# Fitting a minibinder to leucyl/phenylalanyl-tRNA--protein transferase

The surface this binder covered ran across exposed strand edges, a patch of aromatic and aliphatic side chains, and neighboring loops and helices. It belonged to a leucyl/phenylalanyl-tRNA--protein transferase from Alphaproteobacteria.

Target sequence: MINKFDHKYIKINYKNILDAYCNGIFPMAENIDSSDVFWVKPKNRGVINPYKINIRRKLKRFINTEPFKIKINTDFIGVIEACSEITNSRENTWINPSIRDVFIELHYKGYAHSIECYSNDDIVGGLYGVAIGGMFFGESMFSRMTNASKVALLHLIDRLKVGNFVLLDTQFITEHLKTMGAYEIDQESFLIILKKALKINSDFYKMSKSGELDINLYPKSVNY

The 63-residue starting binder: MKLTIKQKIRRFLLRAFGGDVSEDSLDFDVYRKKDGKLVEVPDDEESDSDSSDFVAKFPFKDR

A model of the two together, with the target as the first chain:
Amino acid sequence: MINKFDHKYIKINYKNILDAYCNGIFPMAENIDSSDVFWVKPKNRGVINPYKINIRRKLKRFINTEPFKIKINTDFIGVIEACSEITNSRENTWINPSIRDVFIELHYKGYAHSIECYSNDDIVGGLYGVAIGGMFFGESMFSRMTNASKVALLHLIDRLKVGNFVLLDTQFITEHLKTMGAYEIDQESFLIILKKALKINSDFYKMSKSGELDINLYPKSVNY
Amino acid sequence: MKLTIKQKIRRFLLRAFGGDVSEDSLDFDVYRKKDGKLVEVPDDEESDSDSSDFVAKFPFKDR
């Protein structure tokens, strides 16, 4: 029995994920039971500079109404599960429990973080990602109410700025992320920034600690 | 004709982004671990599976 299952469970562990991110690559597998793991290296990288954001006036006005309660790291599992629910359409029906469990382990080890938006005690949006040195690697986000993920992302950007982070990685750029200030840089330029950023002593908790923040942590920085 | 490993990964990423990414933006190389080292997977290497599903990190995308 043991020999029949040894190769069935690919050992992607939290150390391999951290090592990959530190080298500007990320893992993929063909399916839940595949023994093959492939490492993807983009030629161009989507990034957000937390010190140079420009958001639309309409979104600024919405944020000023403080529509959501924002919490940090109080329901990481709920966030990653909600991101999986959004991908449970006919096109992408299953999350690999092994990948999910690795990110949950990263959370307990202090590398992975969640930002959660609440309305009337219901989680209505959020995101999670991985902080290493002065880098934050965005993993996924979801929205159940208009703008909830955008508020979570803007809070993240403000938190990263306060915490002396260098750059927010989005792996690939999307049209949606462009509206939030994302842009592309080539992979070689990204790797130069990454090497320097990994040596910086950034503090994800400079703005506030896990579970101590409530409703008043809205993005307050608007830079030109 | 079977899809290459790179074509399968590209197709998965295009589906995951739901058209919110241009094909020109999805330009990448693929590596495999061999003897403890990362070795590039050739662009023309065919997949040995018919499945198009990947166990992937989720795209950083707002839904």

All structures here were computed, and every verdict on binding was a prediction from a modelled interface, never a measurement. A script made each candidate from the incumbent, the best design so far. Swapped residues were always the binder's, and the partners they touched were the target's.

## Lysine for Tyr31, glycine for Val55

The first candidate put lysine in place of Tyr31, which lay against Lys41, and glycine in place of Val55, which touched Asn31, Ile32 and Asn96. Predicted binding was weaker. Both strand positions kept their backbone hydrogen bonds but lost their packing, suggesting that the side chains mattered too.

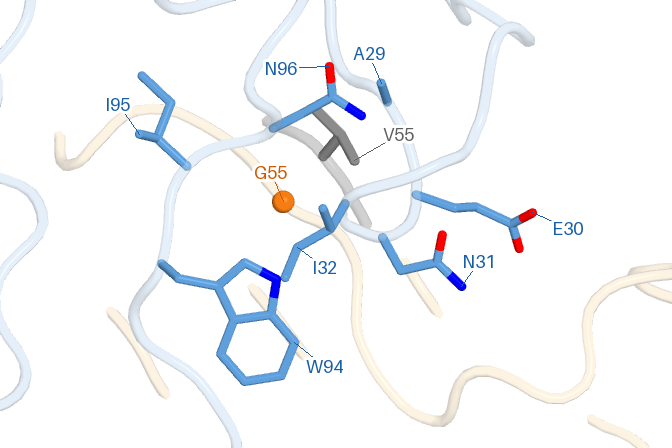
Glycine in place of Val55 near target Ala29, Asn31 and Asn96, with the old side chain gray, the new orange and the target blue. The close-ups each come from a single predicted structure, whose polar contacts are dashed; the description keeps to bonds found in a majority of the models.

## Histidine for Phe12, tyrosine for Ser49

Histidine in place of Phe12, a helix residue resting on Met28, came with tyrosine in place of Ser49, which grazed Glu30 from a loop. Predicted affinity held level. His12 only skimmed Met28, while Tyr49 settled against Glu30 and Asn31, perhaps offsetting the loss.

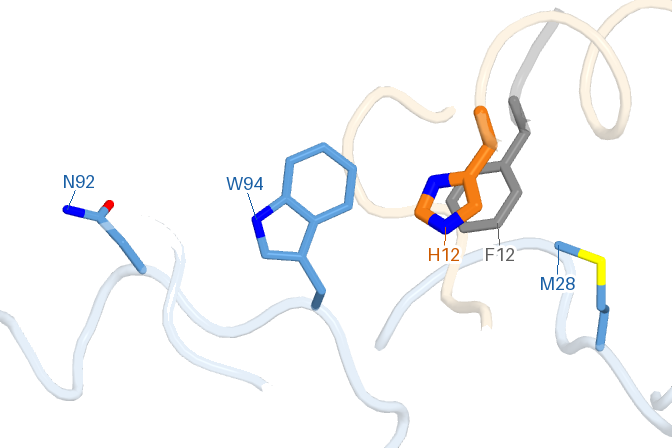
Histidine in place of Phe12, with target Met28 and Trp94.

## Alanine for Ser25, phenylalanine for Leu26

One loop received alanine in place of Ser25, which brushed Phe172, and phenylalanine in place of Leu26, which pressed against it. This candidate scored below the incumbent. The new ring still met Phe172, but the binder's Asp20 lost a hydrogen bond to the Glu175 backbone. Extra bulk may have shifted the loop.

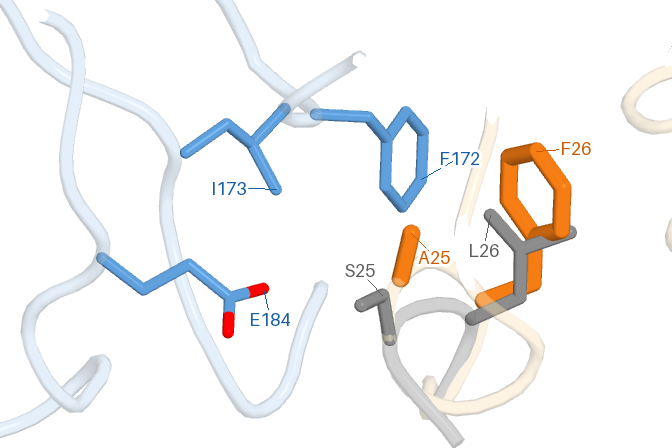
Alanine in place of Ser25 and phenylalanine in place of Leu26, beside target Phe172.

## Asparagine for Asp53, glycine for Phe58

Next came asparagine in place of Asp53, at the fringe of Glu30 and Asn31, and glycine in place of Phe58, a loop residue lodged against Ser84, Thr87, Ile95 and Ser140. The modelled interface fared about the same. Gly58 made only glancing contacts, so the ring had apparently contributed little.

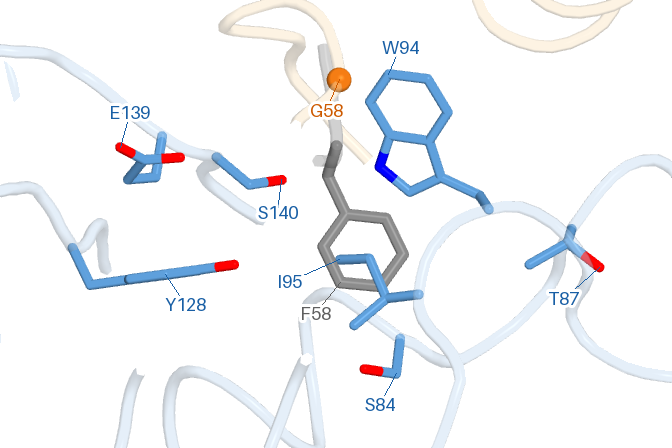
Glycine in place of Phe58, with target Ser84, Thr87, Ile95 and Ser140.

## Leucine for Phe12, asparagine for Phe58

Leucine in place of Phe12, Met28's partner, accompanied asparagine in place of Phe58, the ring beside Ile95. Predicted binding was essentially unchanged. Leucine kept the nonpolar contact with Met28 and reached Glu30. Asn58 hardly met the target, again suggesting a dispensable ring.

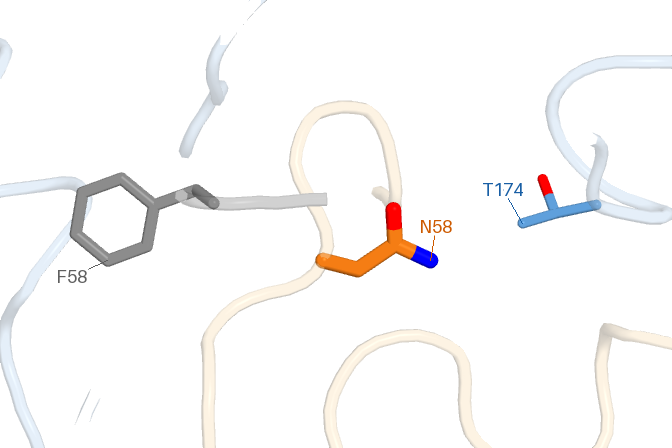
Asparagine in place of Phe58, with the old binder overlaid on the new pose and target Thr174 shown.

## Isoleucine for Phe54, isoleucine for Lys61

This candidate had isoleucine in place of Phe54, which spanned Met28, Ala29, Glu30 and Phe38 from a loop, and isoleucine in place of Lys61, which grazed Met141. It scored alongside the incumbent. Ile54 retained only Glu30 packing, Ile61 stayed peripheral, and the binder's Lys8 lost its salt bridge. The contacts did not explain this tolerance.

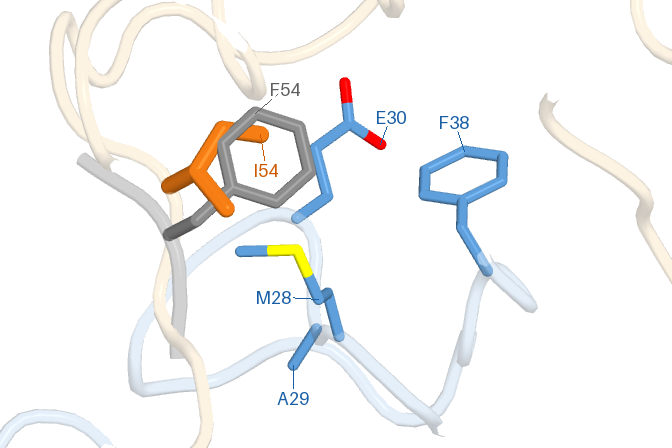
Isoleucine in place of Phe54, with target Met28, Ala29, Glu30 and Phe38.

## Leucine for Phe12, arginine for Leu26

Leucine in place of Phe12, over Met28, was now paired with arginine in place of Leu26, over Phe172. Predicted affinity fell sharply, and no reliable bound arrangement emerged. Since Leu12 had been tolerated earlier, suspicion fell on arginine, a long, charged side chain on a nonpolar patch.

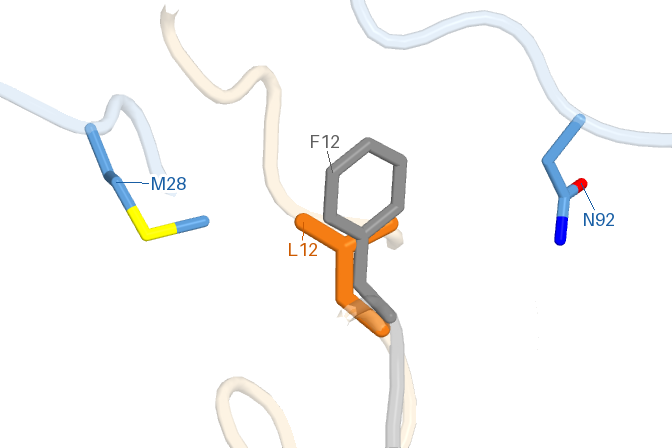
Leucine in place of Phe12, with target Met28 and Asn92.

## Glutamate for Asp29, asparagine for Asp53

Glutamate in place of Asp29, a strand residue bonded to the Lys41 backbone and salt-bridged to Lys43, joined asparagine in place of Asp53, which skimmed Glu30 and Asn31. Predicted affinity stayed put. Glu29 kept the backbone bond but merely leaned on Lys43, so that salt bridge seemed optional. Asn53 remained marginal.

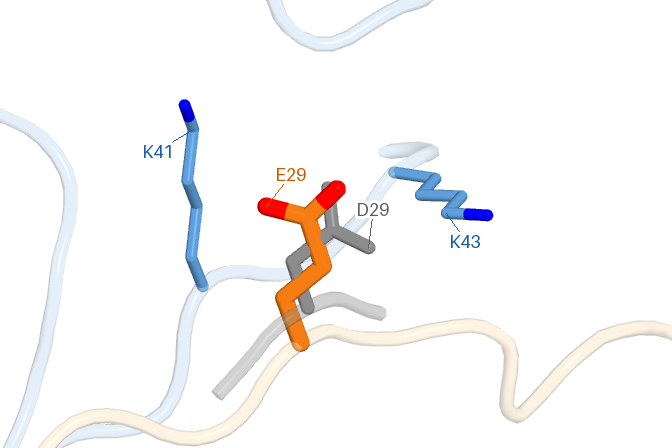
Glutamate in place of Asp29, beside target Lys41 and Lys43.

## Histidine for Leu26, alanine for Val55

Here the swaps were histidine in place of Leu26, Phe172's partner, and alanine in place of Val55, which touched Asn31, Ile32 and Asn96. The modelled interface deteriorated badly. His26 scarcely reached Phe172, Ala55 met Asn31 and Trp94, and the binder's Asp20 lost bonds to Glu175 and His176. Leucine's nonpolar, branched shape probably suited position 26 better, though the smaller Ala55 may have shared the blame.

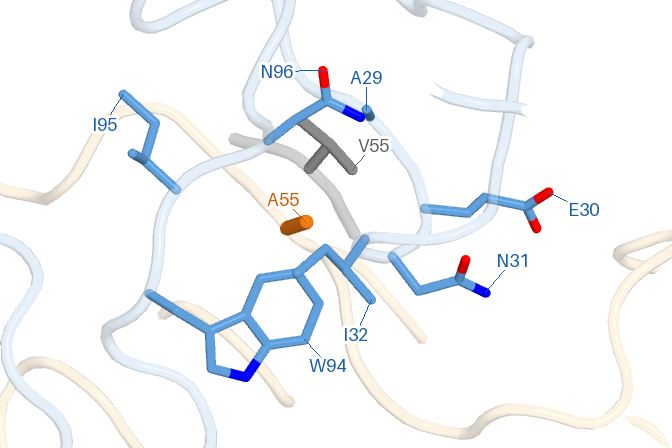
Alanine in place of Val55, with target Asn31, Ile32, Trp94 and Asn96.

## Alanine for Lys57, asparagine for Arg63

The script tried alanine in place of Lys57, a strand residue that lay against Tyr21 and Phe26, hydrogen-bonded to Gln171 and salt-bridged to Glu139. It added asparagine in place of Arg63, which brushed Ile86 and Ser143. Predicted binding was stronger, and this became the incumbent. Ala57 nestled against Phe103, while Asn63 touched little. Burying lysine's charge may have cost more than its bonds repaid, although neither swap was tested alone.

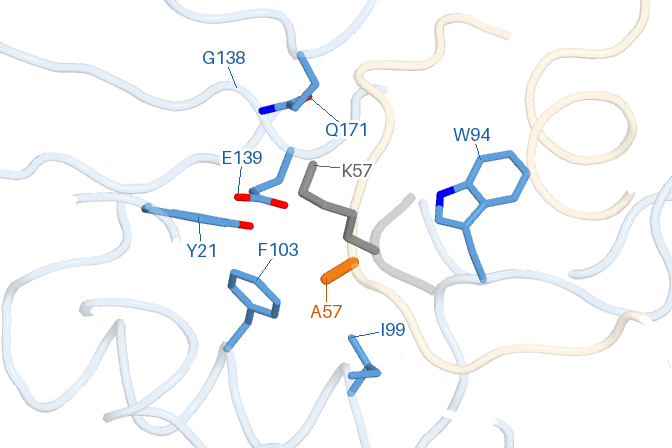
Alanine in place of Lys57, with target Tyr21, Phe103, Glu139 and Gln171.

## Glycine for Phe58, valine for Pro59

Phe58 now rested on the target's Phe26, Met28 and Gln171, and Pro59 on Trp94. With glycine in place of Phe58 and valine in place of Pro59, predicted affinity rose steeply, and the pair was carried forward.

Gly58's backbone hydrogen-bonded to Tyr21, Glu139 and Gln171, former partners of Lys57. Val59 kept the Trp94 contact, and the binder's Ala56 gained a backbone bond there. Glycine had made no difference earlier, so it plausibly needed the room left by lysine, the release of proline's rigid ring, or both.

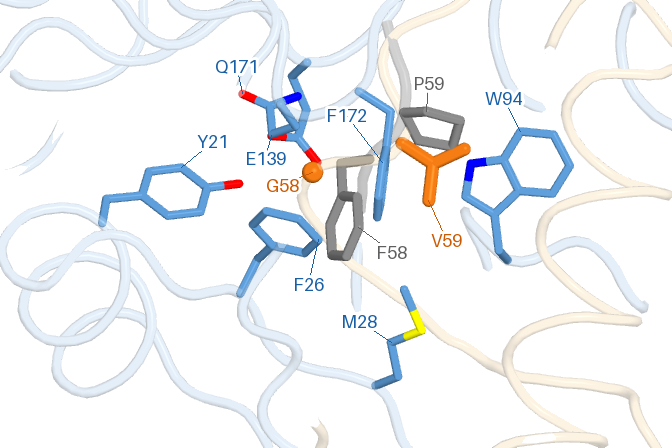
Glycine in place of Phe58 and valine in place of Pro59, with target Tyr21, Trp94, Glu139 and Gln171.

## Isoleucine for Val41, leucine for Phe60

Isoleucine in place of Val41, a loop residue on Phe38, came with leucine in place of Phe60, which sat among Gly138, Glu139, Ser140, Met141, Thr170 and Leu177. The candidate scored below the new incumbent. Ile41 still touched Phe38. Leu60 gained a backbone bond to Gln171 but lost Met141, perhaps underfilling the pocket.

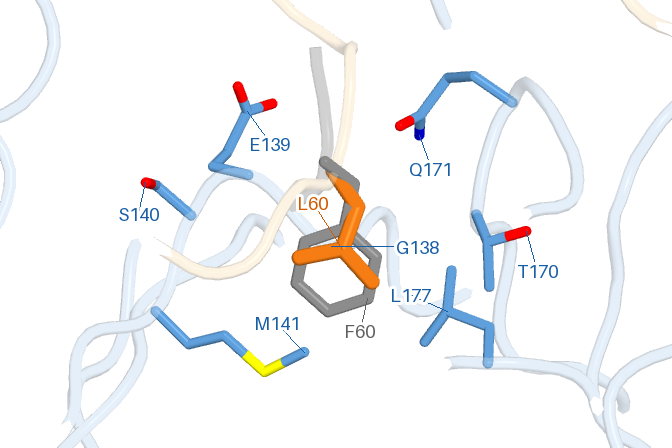
Leucine in place of Phe60, with target Met141, Thr170, Gln171 and Leu177.

## Phenylalanine for Tyr31, alanine for Ser49

Phenylalanine in place of Tyr31, which packed against and hydrogen-bonded to Lys41, was combined with alanine in place of Ser49, at the edge of Glu30. Predicted binding barely moved. Phe31 kept the packing and the backbone bond to Trp39, so the hydroxyl appeared expendable. Ala49 stayed peripheral.

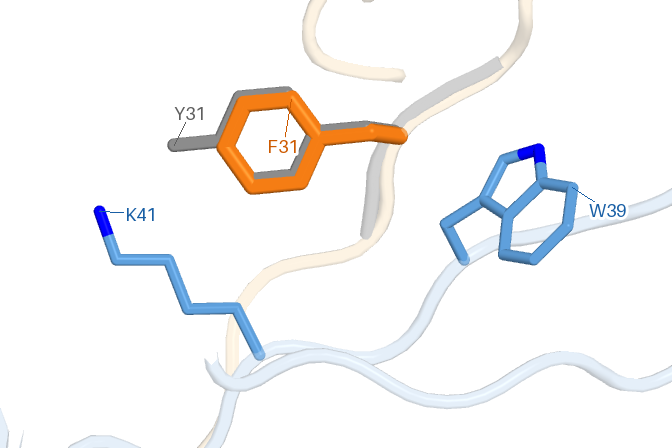
Phenylalanine in place of Tyr31, beside target Trp39 and Lys41.

## Isoleucine for Leu38, leucine for Phe54

This candidate carried isoleucine in place of Leu38, a strand residue on Trp39, and leucine in place of Phe54, which covered Met28, Ala29 and Glu30. Predicted binding was much weaker. Ile38 nearly lost Trp39, Leu54 kept only Glu30, and the binder's Gly58 lost its Gln171 bond. Similar trimming at 54 had been tolerated before, so isoleucine's different branching or the altered background may have mattered.

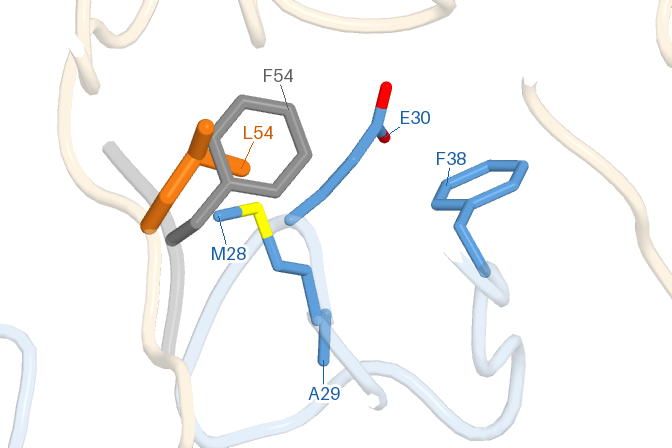
Leucine in place of Phe54, with target Met28, Ala29 and Glu30.

## Proline for Asp20, asparagine for Phe28

Proline in place of Asp20 altered a loop residue bonded to the backbone of Glu175 and His176. Asparagine in place of Phe28 altered a strand residue seated on Val40 and Phe172. The modelled interface deteriorated severely. Pro20, lacking both a carboxylate and a backbone NH, held no lasting contact. Asn28 kept its neighbors and bonded to the Lys43 backbone, but put a polar amide on a greasy surface. Either could have been costly.

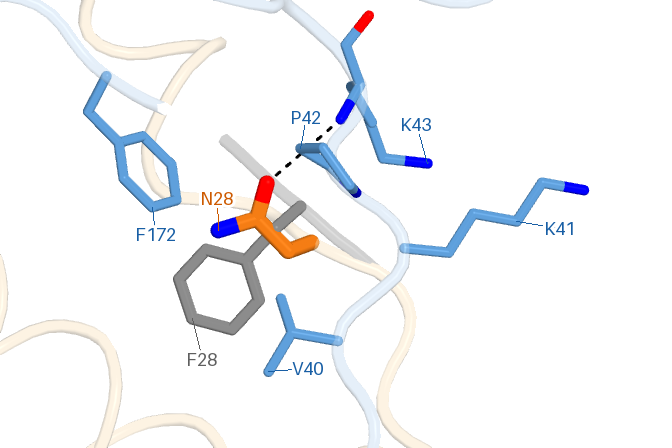
Asparagine in place of Phe28, with target Val40, Lys43 and Phe172.

## Asparagine for Asp27, phenylalanine for Gly58

Asparagine in place of Asp27, a loop residue salt-bridged to Lys43, accompanied phenylalanine in place of Gly58, whose backbone bonded to Tyr21, Glu139 and Gln171. Predicted affinity fell. Asn27 kept a backbone bond to Lys43 but lost the salt bridge. Phe58 returned to the target's Phe26, Met28 and Gln171 without glycine's hydrogen bonds, probably because its ring crowded the backbone away.

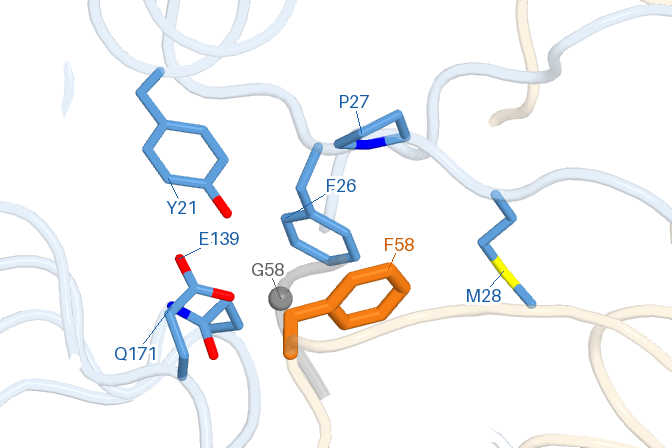
Phenylalanine in place of Gly58, with target Tyr21, Phe26, Met28, Glu139 and Gln171.

## What this target wants from a binder

The best design carried Ala57, Gly58, Val59 and Asn63. It scored far above the start, with a confidently predicted interface.

Final sequence: MKLTIKQKIRRFLLRAFGGDVSEDSLDFDVYRKKDGKLVEVPDDEESDSDSSDFVAAGVFKDN

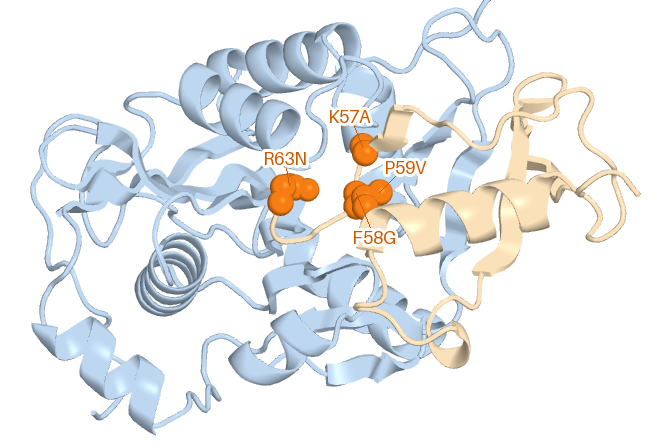
The final complex, with the target pale blue, the binder pale orange and the changed side chains as orange spheres.

The predictions favored small residues at binder positions 57 and 58, followed by valine, apparently letting the backbone bond directly to the target. They favored keeping nonpolar anchors: Leu26 and Phe28 on the target's Phe172, Leu38 on Trp39, Val55 near Asn96, and Phe60 beside Met141. Asp20 near Glu175, Asp27 at Lys43 and an aromatic residue at 31 also looked worth preserving, while positions 12, 49 and 53 seemed permissive.

Swaps always came in pairs, so these preferences remained inferences. With that caution, the predictions argued against polar or bulkier residues at 26, combining proline at 20 with a polar residue at 28, and restoring a large side chain at 58 once the backbone had settled against the target.